Interviewer: The target is UPF0102 protein CUN50_04320, from Chloroflexota: MPDKPNRRKQGAQGELRAEQALQRAGYRIVARNWRCSEGEIDLIAYHEGEYVFVEVRGCSVGVPAALESLSKRKIAHLQSVAQAYLHSLQQDDVPFRFDLVAIDYQSGAIEIVRDALAW

The starting nanobody binder, numbered sequentially along its chain: QVQLVESGGGLVQAGGSLRLSCAASGSKSEDMEMGWYRQAPGKQRELVAAIDKDDDFDYADSVKGRFTISRDNAKNTVYLQMNSLKPGDTAVYYCNLLIKRKSNSRFYWGQGTQVTVSS

Co-folded model of the target and the binder:
């Protein structure tokens, strides 16, 4: 039986496209798929004087649906990953934000949504 | 300028209870999220409980039903009531404050308070 999970390949392609979009927008990528015991974050960047924790999400019905799919539990886990990353750098009190990169799988459009978590 | 002062840690027999307190000073009435993390020897710091500005809670699975987070906004103080303590709860417990802004969010941390649960 041939392996059918093109999902992993699509996810990696989506993350590469997100990274390229962020770089064109002036972000400097500092980590990819950074992990700790609380979870994982897709990309970590530095942009306009602060760390940016980036979640990459595919969508088929637009950016608002991608944002609404983030549960409070997922948001809390992303915050825990952010604190773990900054702690690993001994930079516990530096400025940061969360951005979302939404990829529309039908059109291929990519949108960077700044400050995307429910702040 | 922001300071977090933790209290209430100590040594307790398994099955016992402790109440941790964390008073924040130097912060303003902005979007504030407070919580507790813990770190056992040889482990990464992990989320125990958090409370957001809307009083929505998140708990680590290992403490649900045993621990309760609450806060007093007039005093900028968060509490962690810890019941039915187990030796596996032994750790340094850190108070955390997340000051959320559109851009320039920041974490603040207390110095930690030791909780030791003896069998």
């Amino acid at each position: 039986m041939p392996d059918k999970p093109n999902r992993r390949k699509q996810g990696a392609q989506g993350e590469l496209r997100a990274e390229q979009a962020l770089q064109r927008a002036g972000y400097r990528i500092v980590a990819r798929n950074w992990r700790c015991s609380e979870g994982e974050i897709d990309l970590i960047a530095y942009h306009e004087g602060e760390y940016v924790f980036v979640e990459v999400r595919g969508c088929s019905v637009g950016v608002p649906a991608a944002l609404e799919s983030l549960s409070k539990r997922k948001i809390a886990h992303l915050q825990s990953v952010a604190q773990a990353y900054l702690h690993s750098l001994q930079q516990d009190d530096v400025p940061f934000r969360f951005d979302l990169v939404a990829i529309d799988y039908q059109s291929g459009a990519i949108e960077i949504v700044r400050d995307a978590l429910a702040w | 300028q922001v300071q977090l002062v933790e209290s209430g840690g100590g040594l307790v027999q398994a099955g016992g209870s402790l109440r941790l307190s964390c008073a924040a000073s130097g912060s303003k009435s902005e979007d504030m999220e407070m919580g507790w993390y813990r770190q056992a020897p040889g482990k990464q710091r992990e989320l125990v409980a958090a409370i957001d500005k809307d009083d929505d809670f998140d708990y680590a699975d290992s403490v649900k039903g045993r621990f309760t987070i609450s806060r007093d906004n007039a005093k900028n103080t968060v509490y962690l009531q810890m019941n039915s303590l187990k030796p596996g709860d032994t750790a340094v417990y850190y108070c955390n404050l997340l000051i959320k802004r559109k851009s320039n969010s920041r974490f603040y941390w207390g110095q930690g308070t030791q909780v030791t649960v003896s069998s």

All structures and binding outcomes here are computed, not measured.

In CDR3, Ser103 hydrogen-bonds to target Glu50 and, through its backbone, to Asp115. Could S103N boost binding?

Designer: No, predicted binding falls. Asparagine keeps the Asp115 bond and packs there, but binder residues 103 and 104 both lose their bonds to Glu50. The larger side chain may displace the loop.

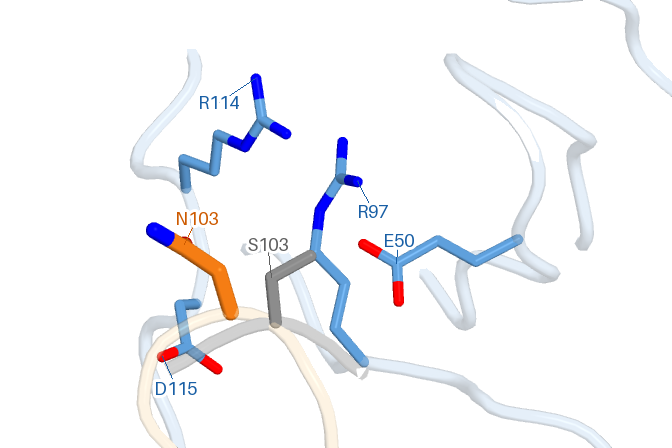
S103N near target Glu50 and Asp115, with the old side chain gray, the new one orange and target residues blue. Each close-up shows one of several predicted models, with close polar atoms joined by dashes; the text follows the consensus of the predictions, so the two can differ.

Interviewer: Phe107, also in CDR3, packs against target Ala82, Gln83, Leu86 and Phe96. Would F107V be worth keeping?

Designer: No, predicted binding declines sharply, and no reliable complex emerges. Valine is probably too short to fill this largely hydrophobic site.

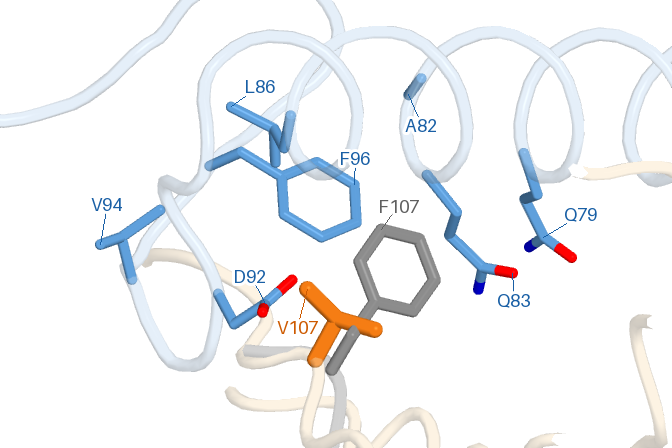
F107V with target Ala82, Gln83, Leu86 and Phe96.

Interviewer: Binder Arg106 hydrogen-bonds to the backbone of target Asp93 and lies against Val94 and Pro95. Does R106P bind more tightly?

Designer: No, it is predicted to be far weaker, with no trustworthy placement. Proline cannot donate that bond, and its ring may distort the loop.

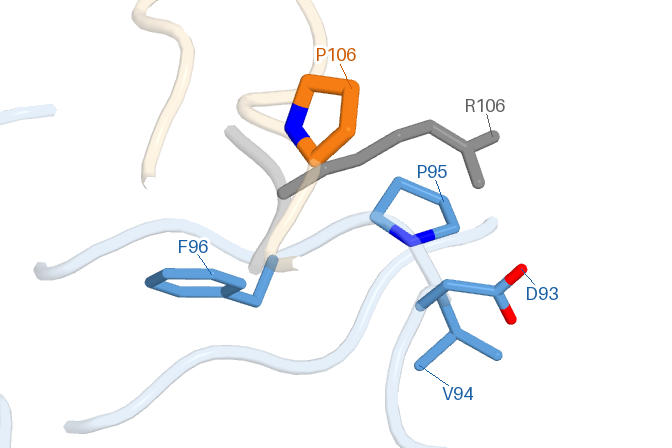
R106P laid onto the earlier design's pose, beside target Asp93, Val94 and Pro95.

Interviewer: Suppose F107Y were present, altering the ring that meets target Leu86 and Phe96. Would the binder be poorer?

Designer: Yes, much poorer in the prediction, and its position becomes uncertain. Tyrosine adds only a hydroxyl, so the site probably lacks room or a polar partner for it.

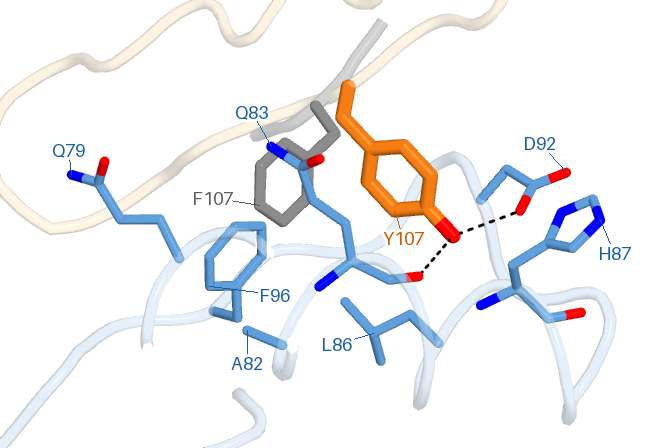
F107Y with target Gln83, Leu86 and Phe96.

Interviewer: Ile99 in CDR3 has no stable contact with the target. Could I99Q strengthen binding?

Designer: No, it is predicted to reduce binding. Glutamine makes no lasting contact either, so the interface offers no explanation. Isoleucine may support the loop's shape.

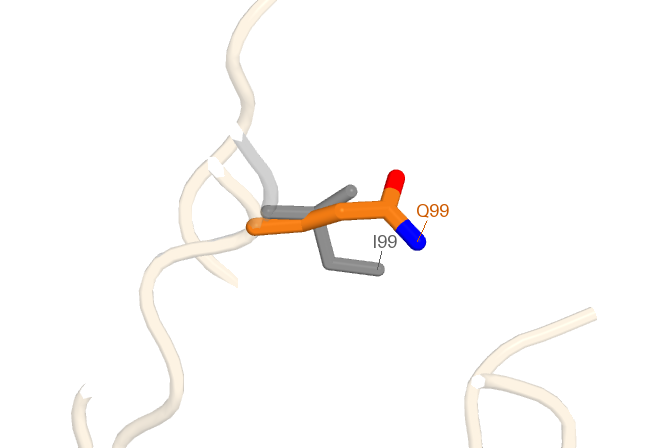
I99Q, with no target residue close enough to draw.

Interviewer: In CDR2, Asp58 rests against target Ala76. Is D58Y worth adopting?

Designer: Yes, predicted binding improves, and this becomes the template. Tyrosine packs along target Arg73, Ala76 and His77 and hydrogen-bonds to His77, while binder Leu47 gains contact with target Ser80. The ring probably covers this helix better than a short carboxylate.

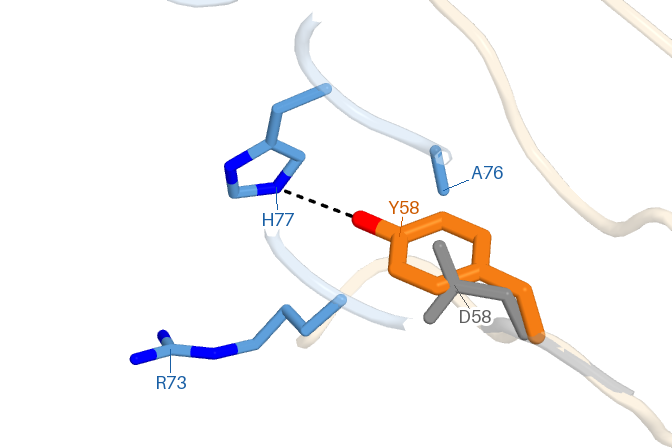
D58Y with target Arg73, Ala76 and His77.

Interviewer: Lys28 and Asp31 in CDR1 make no steady target contact, while the backbone of Asn104 in CDR3 bonds to target Glu50. Does a variant with K28I, D31R and N104R bind more tightly?

Designer: Yes, it is predicted to, and all three enter the template. Arg104 keeps the Glu50 bond, adds a backbone bond to target Phe96 and packs on Pro95, which binder Arg106 releases. The CDR1 pair still makes no steady contact. Added positive charge may suit the acidic surface nearby, but no single substitution can be credited.

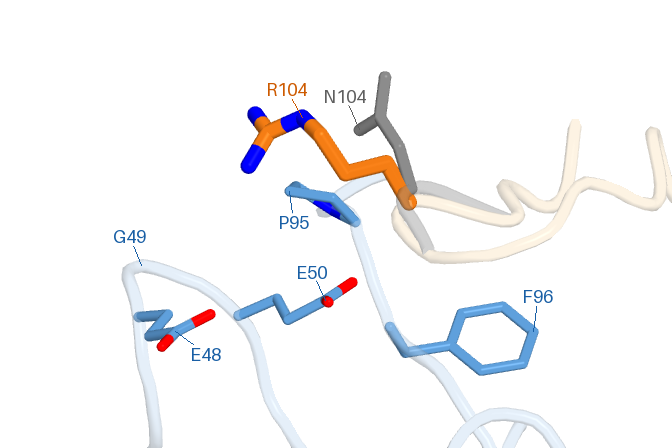
N104R with target Glu50, Pro95 and Phe96.

Interviewer: Glu33 in CDR1 hydrogen-bonds to target Gln79. Would E33I make a poorer binder?

Designer: No, it is predicted to be about as good, so the template stays. Isoleucine packs on target Trp119. Binder Tyr37 picks up Gln79 and Lys100 forms a salt bridge with target Asp115, but binder Arg45 loses its hold on Gln83 and His87. These changes may cancel.

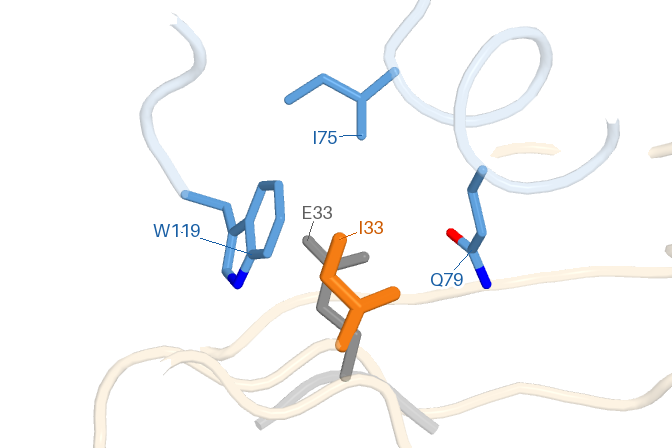
E33I with target Gln79 and Trp119.

Interviewer: Besides Glu33's bond to target Gln79, binder Asp56 forms a salt bridge with target Lys72, and binder Lys100 grazes Gln79 and Trp119. Could E33Y, D56T and K100P together boost binding?

Designer: No, they are expected to reduce it greatly, leaving no dependable complex. Threonine removes the bridging charge, proline may bend CDR3 and tyrosine adds bulk, but their effects cannot be separated.

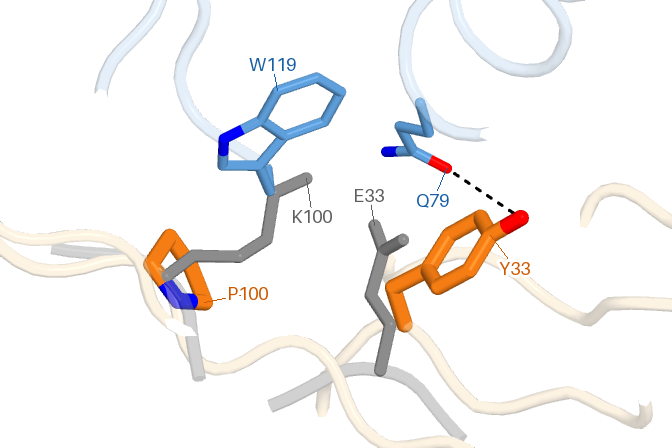
K100P and E33Y with target Gln79 and Trp119.

Interviewer: Binder Tyr58 touches target Ala76, binder Leu98 meets Gln79 and Phe96, and binder Phe107 sits against Leu86 and its neighbours. Would Y58F, L98F and F107W be worth keeping?

Designer: No, predicted binding drops steeply, and the binder cannot be placed with confidence. Larger side chains at 98 and 107 may crowd each other around target Phe96, though the lost hydroxyl at 58 could also matter.

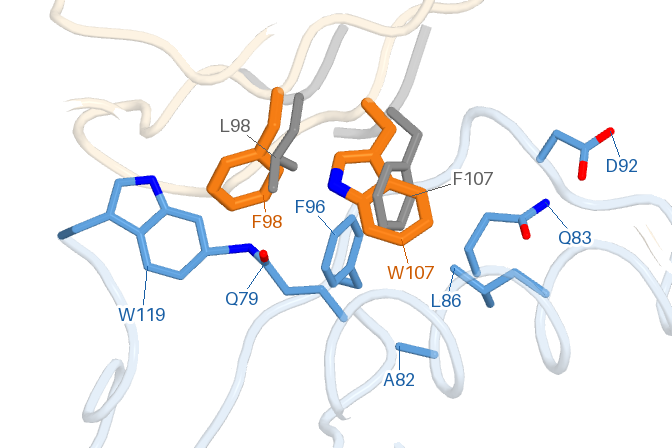
F107W and L98F with target Gln79, Leu86 and Phe96.

Interviewer: Asp52 in CDR2 forms a salt bridge with target Lys72, and binder Ser103 bonds to Glu50 and Asp115. Does the D52W and S103G variant bind more tightly?

Designer: Yes, modelled binding is tighter, and both join the template. Tryptophan packs on Lys72, while glycine only brushes the target. Binder Lys100 gains a salt bridge with Asp115, and binder Arg104 trades its backbone bonds to Glu50 and Phe96 for a bond to the Glu48 backbone. Glycine may let the loop resettle, and tryptophan may suit lysine's hydrocarbon stem, but neither is tested alone.

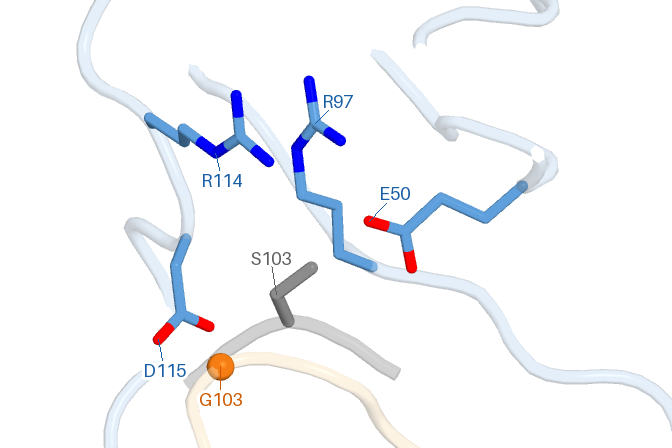
S103G with target Glu50, Arg97 and Asp115.

Interviewer: Binder Lys100 now bridges to target Asp115, bonds to the Leu117 backbone and packs on Trp119. Would K100R make a poorer binder?

Designer: Yes, a far poorer one by prediction. Arginine packs on Trp119 and forms a backbone bond with it, but loses Asp115 and Leu117. Binder Glu33 and Leu47 also lose contacts. Charge alone seems insufficient, and lysine's compact tip may fit better.

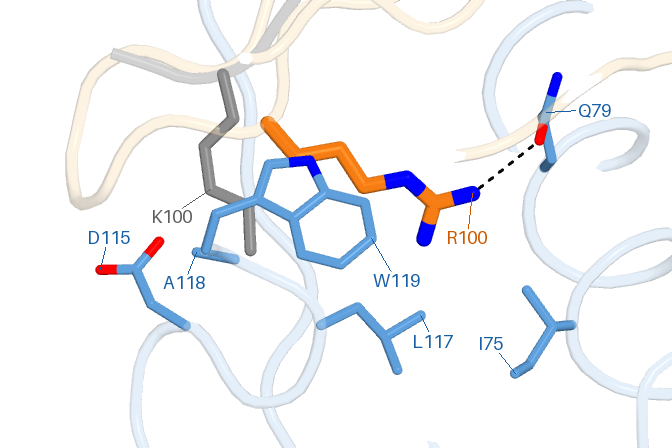
K100R with target Asp115, Leu117 and Trp119.

Interviewer: Ser105 in CDR3 pairs backbone to backbone with target Phe96 and packs against Phe96 and Trp119. Could S105N boost binding?

Designer: No, it is predicted to weaken binding severely. The Phe96 contacts survive, but Trp119 is lost, and binder Glu33 and Leu47 again lose contacts. A larger polar group may fit badly between these aromatic rings.

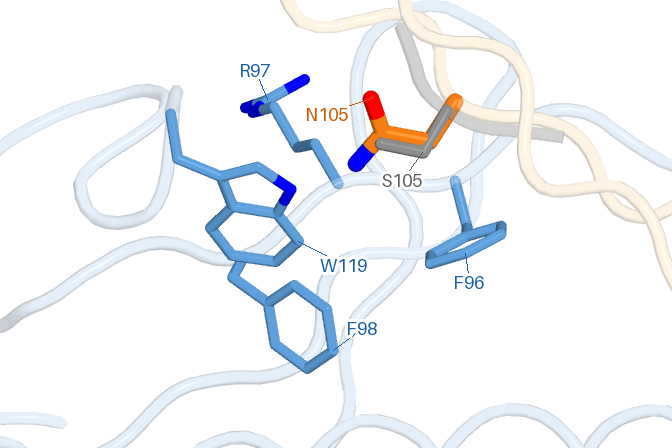
S105N with target Phe96 and Trp119.

Interviewer: Binder Glu33 and Ser105 both touch target Trp119, while bonding to Gln79 and Phe96 respectively, and binder Arg106 bonds to the Asp93 backbone. Are E33R, S105R and R106A worth adopting?

Designer: No, predicted binding declines greatly. Arg33 keeps Gln79, and Arg105 keeps the Phe96 bond and adds a salt bridge to Asp115, but neither packs on Trp119. Ala106 hardly reaches the target, and binder Arg45 loses its bonds to Gln83 and Asp92. The new bridge apparently cannot offset the combined losses.

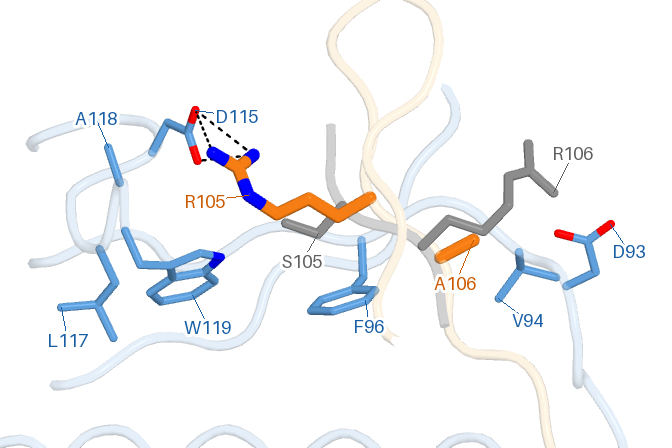
S105R and R106A with target Asp93, Phe96, Asp115 and Trp119.

Interviewer: What about K100M, replacing the lysine that holds target Asp115 and Leu117? Does it bind more tightly?

Designer: No, computed binding is much weaker. Methionine packs on target Gln79, Phe98 and Leu117 and forms a backbone bond with Trp119, while binder Leu47 loses contacts. Like arginine, it gives up the Asp115 salt bridge, which suggests that interaction matters.

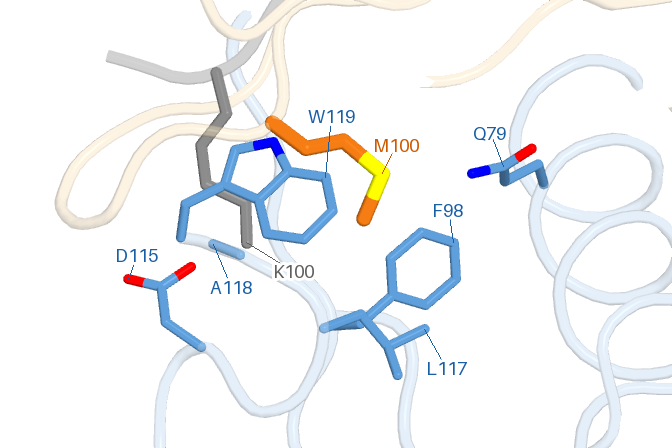
K100M with target Gln79, Phe98, Asp115, Leu117 and Trp119.

Interviewer: Binder Trp52 packs on target Lys72, Ser105 on Phe96 and Trp119, and Phe107 on Ala82, Gln83, Leu86 and Phe96. Suppose W52F, S105L and F107H were present. Would the binder be poorer?

Designer: Yes, it is expected to be far poorer. Phe52 adds target Ala76 and Leu105 adds Phe98, but His107 retains only Phe96, and binder Arg45 loses its bonds to Gln83 and His87. The smaller, polar ring at 107 is a plausible cause, though crowding at 105 could contribute.

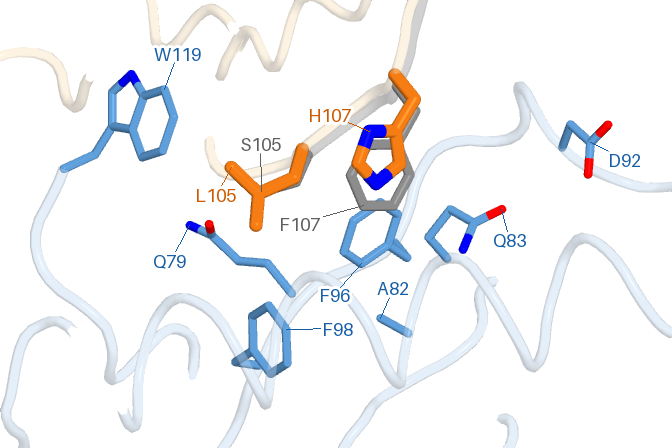
F107H and S105L with target Gln83, Phe96, Phe98 and Trp119.

Interviewer: Which design comes out best overall?

Designer: The template carrying K28I, D31R, D52W, D58Y, S103G and N104R, predicted to bind far better than the start: QVQLVESGGGLVQAGGSLRLSCAASGSISERMEMGWYRQAPGKQRELVAAIWKDDDFYYADSVKGRFTISRDNAKNTVYLQMNSLKPGDTAVYYCNLLIKRKGRSRFYWGQGTQVTVSS

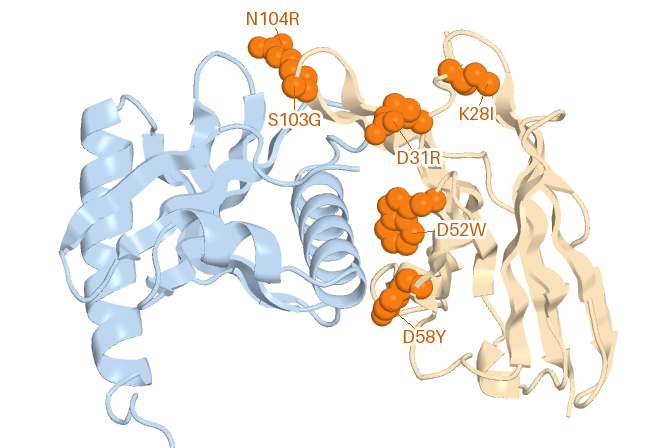
The final complex, with the target pale blue, the binder pale orange and side chains that differ from the start as orange spheres.

Interviewer: What does this target want from a binder?

Designer: The predictions favor a closely fitted CDR3: phenylalanine at 107 against target Leu86 and Phe96, a small serine at 105 pairing with the Phe96 backbone, and lysine at 100 bridging to Asp115. Leu98 and Arg106 flank these contacts, and isoleucine is preferred over glutamine at 99. Gly103 and Arg104, near target Glu50, are supported only in combination with other substitutions.

Along the target helix, the predictions favor tyrosine at binder position 58 and, less certainly, tryptophan at 52. Framework Arg45 and Leu47 often lose contacts in variants predicted to be weaker, so their packing looks worth preserving. The predictions argue against changing the ring at 107, enlarging 105, replacing Lys100 or putting proline at 106.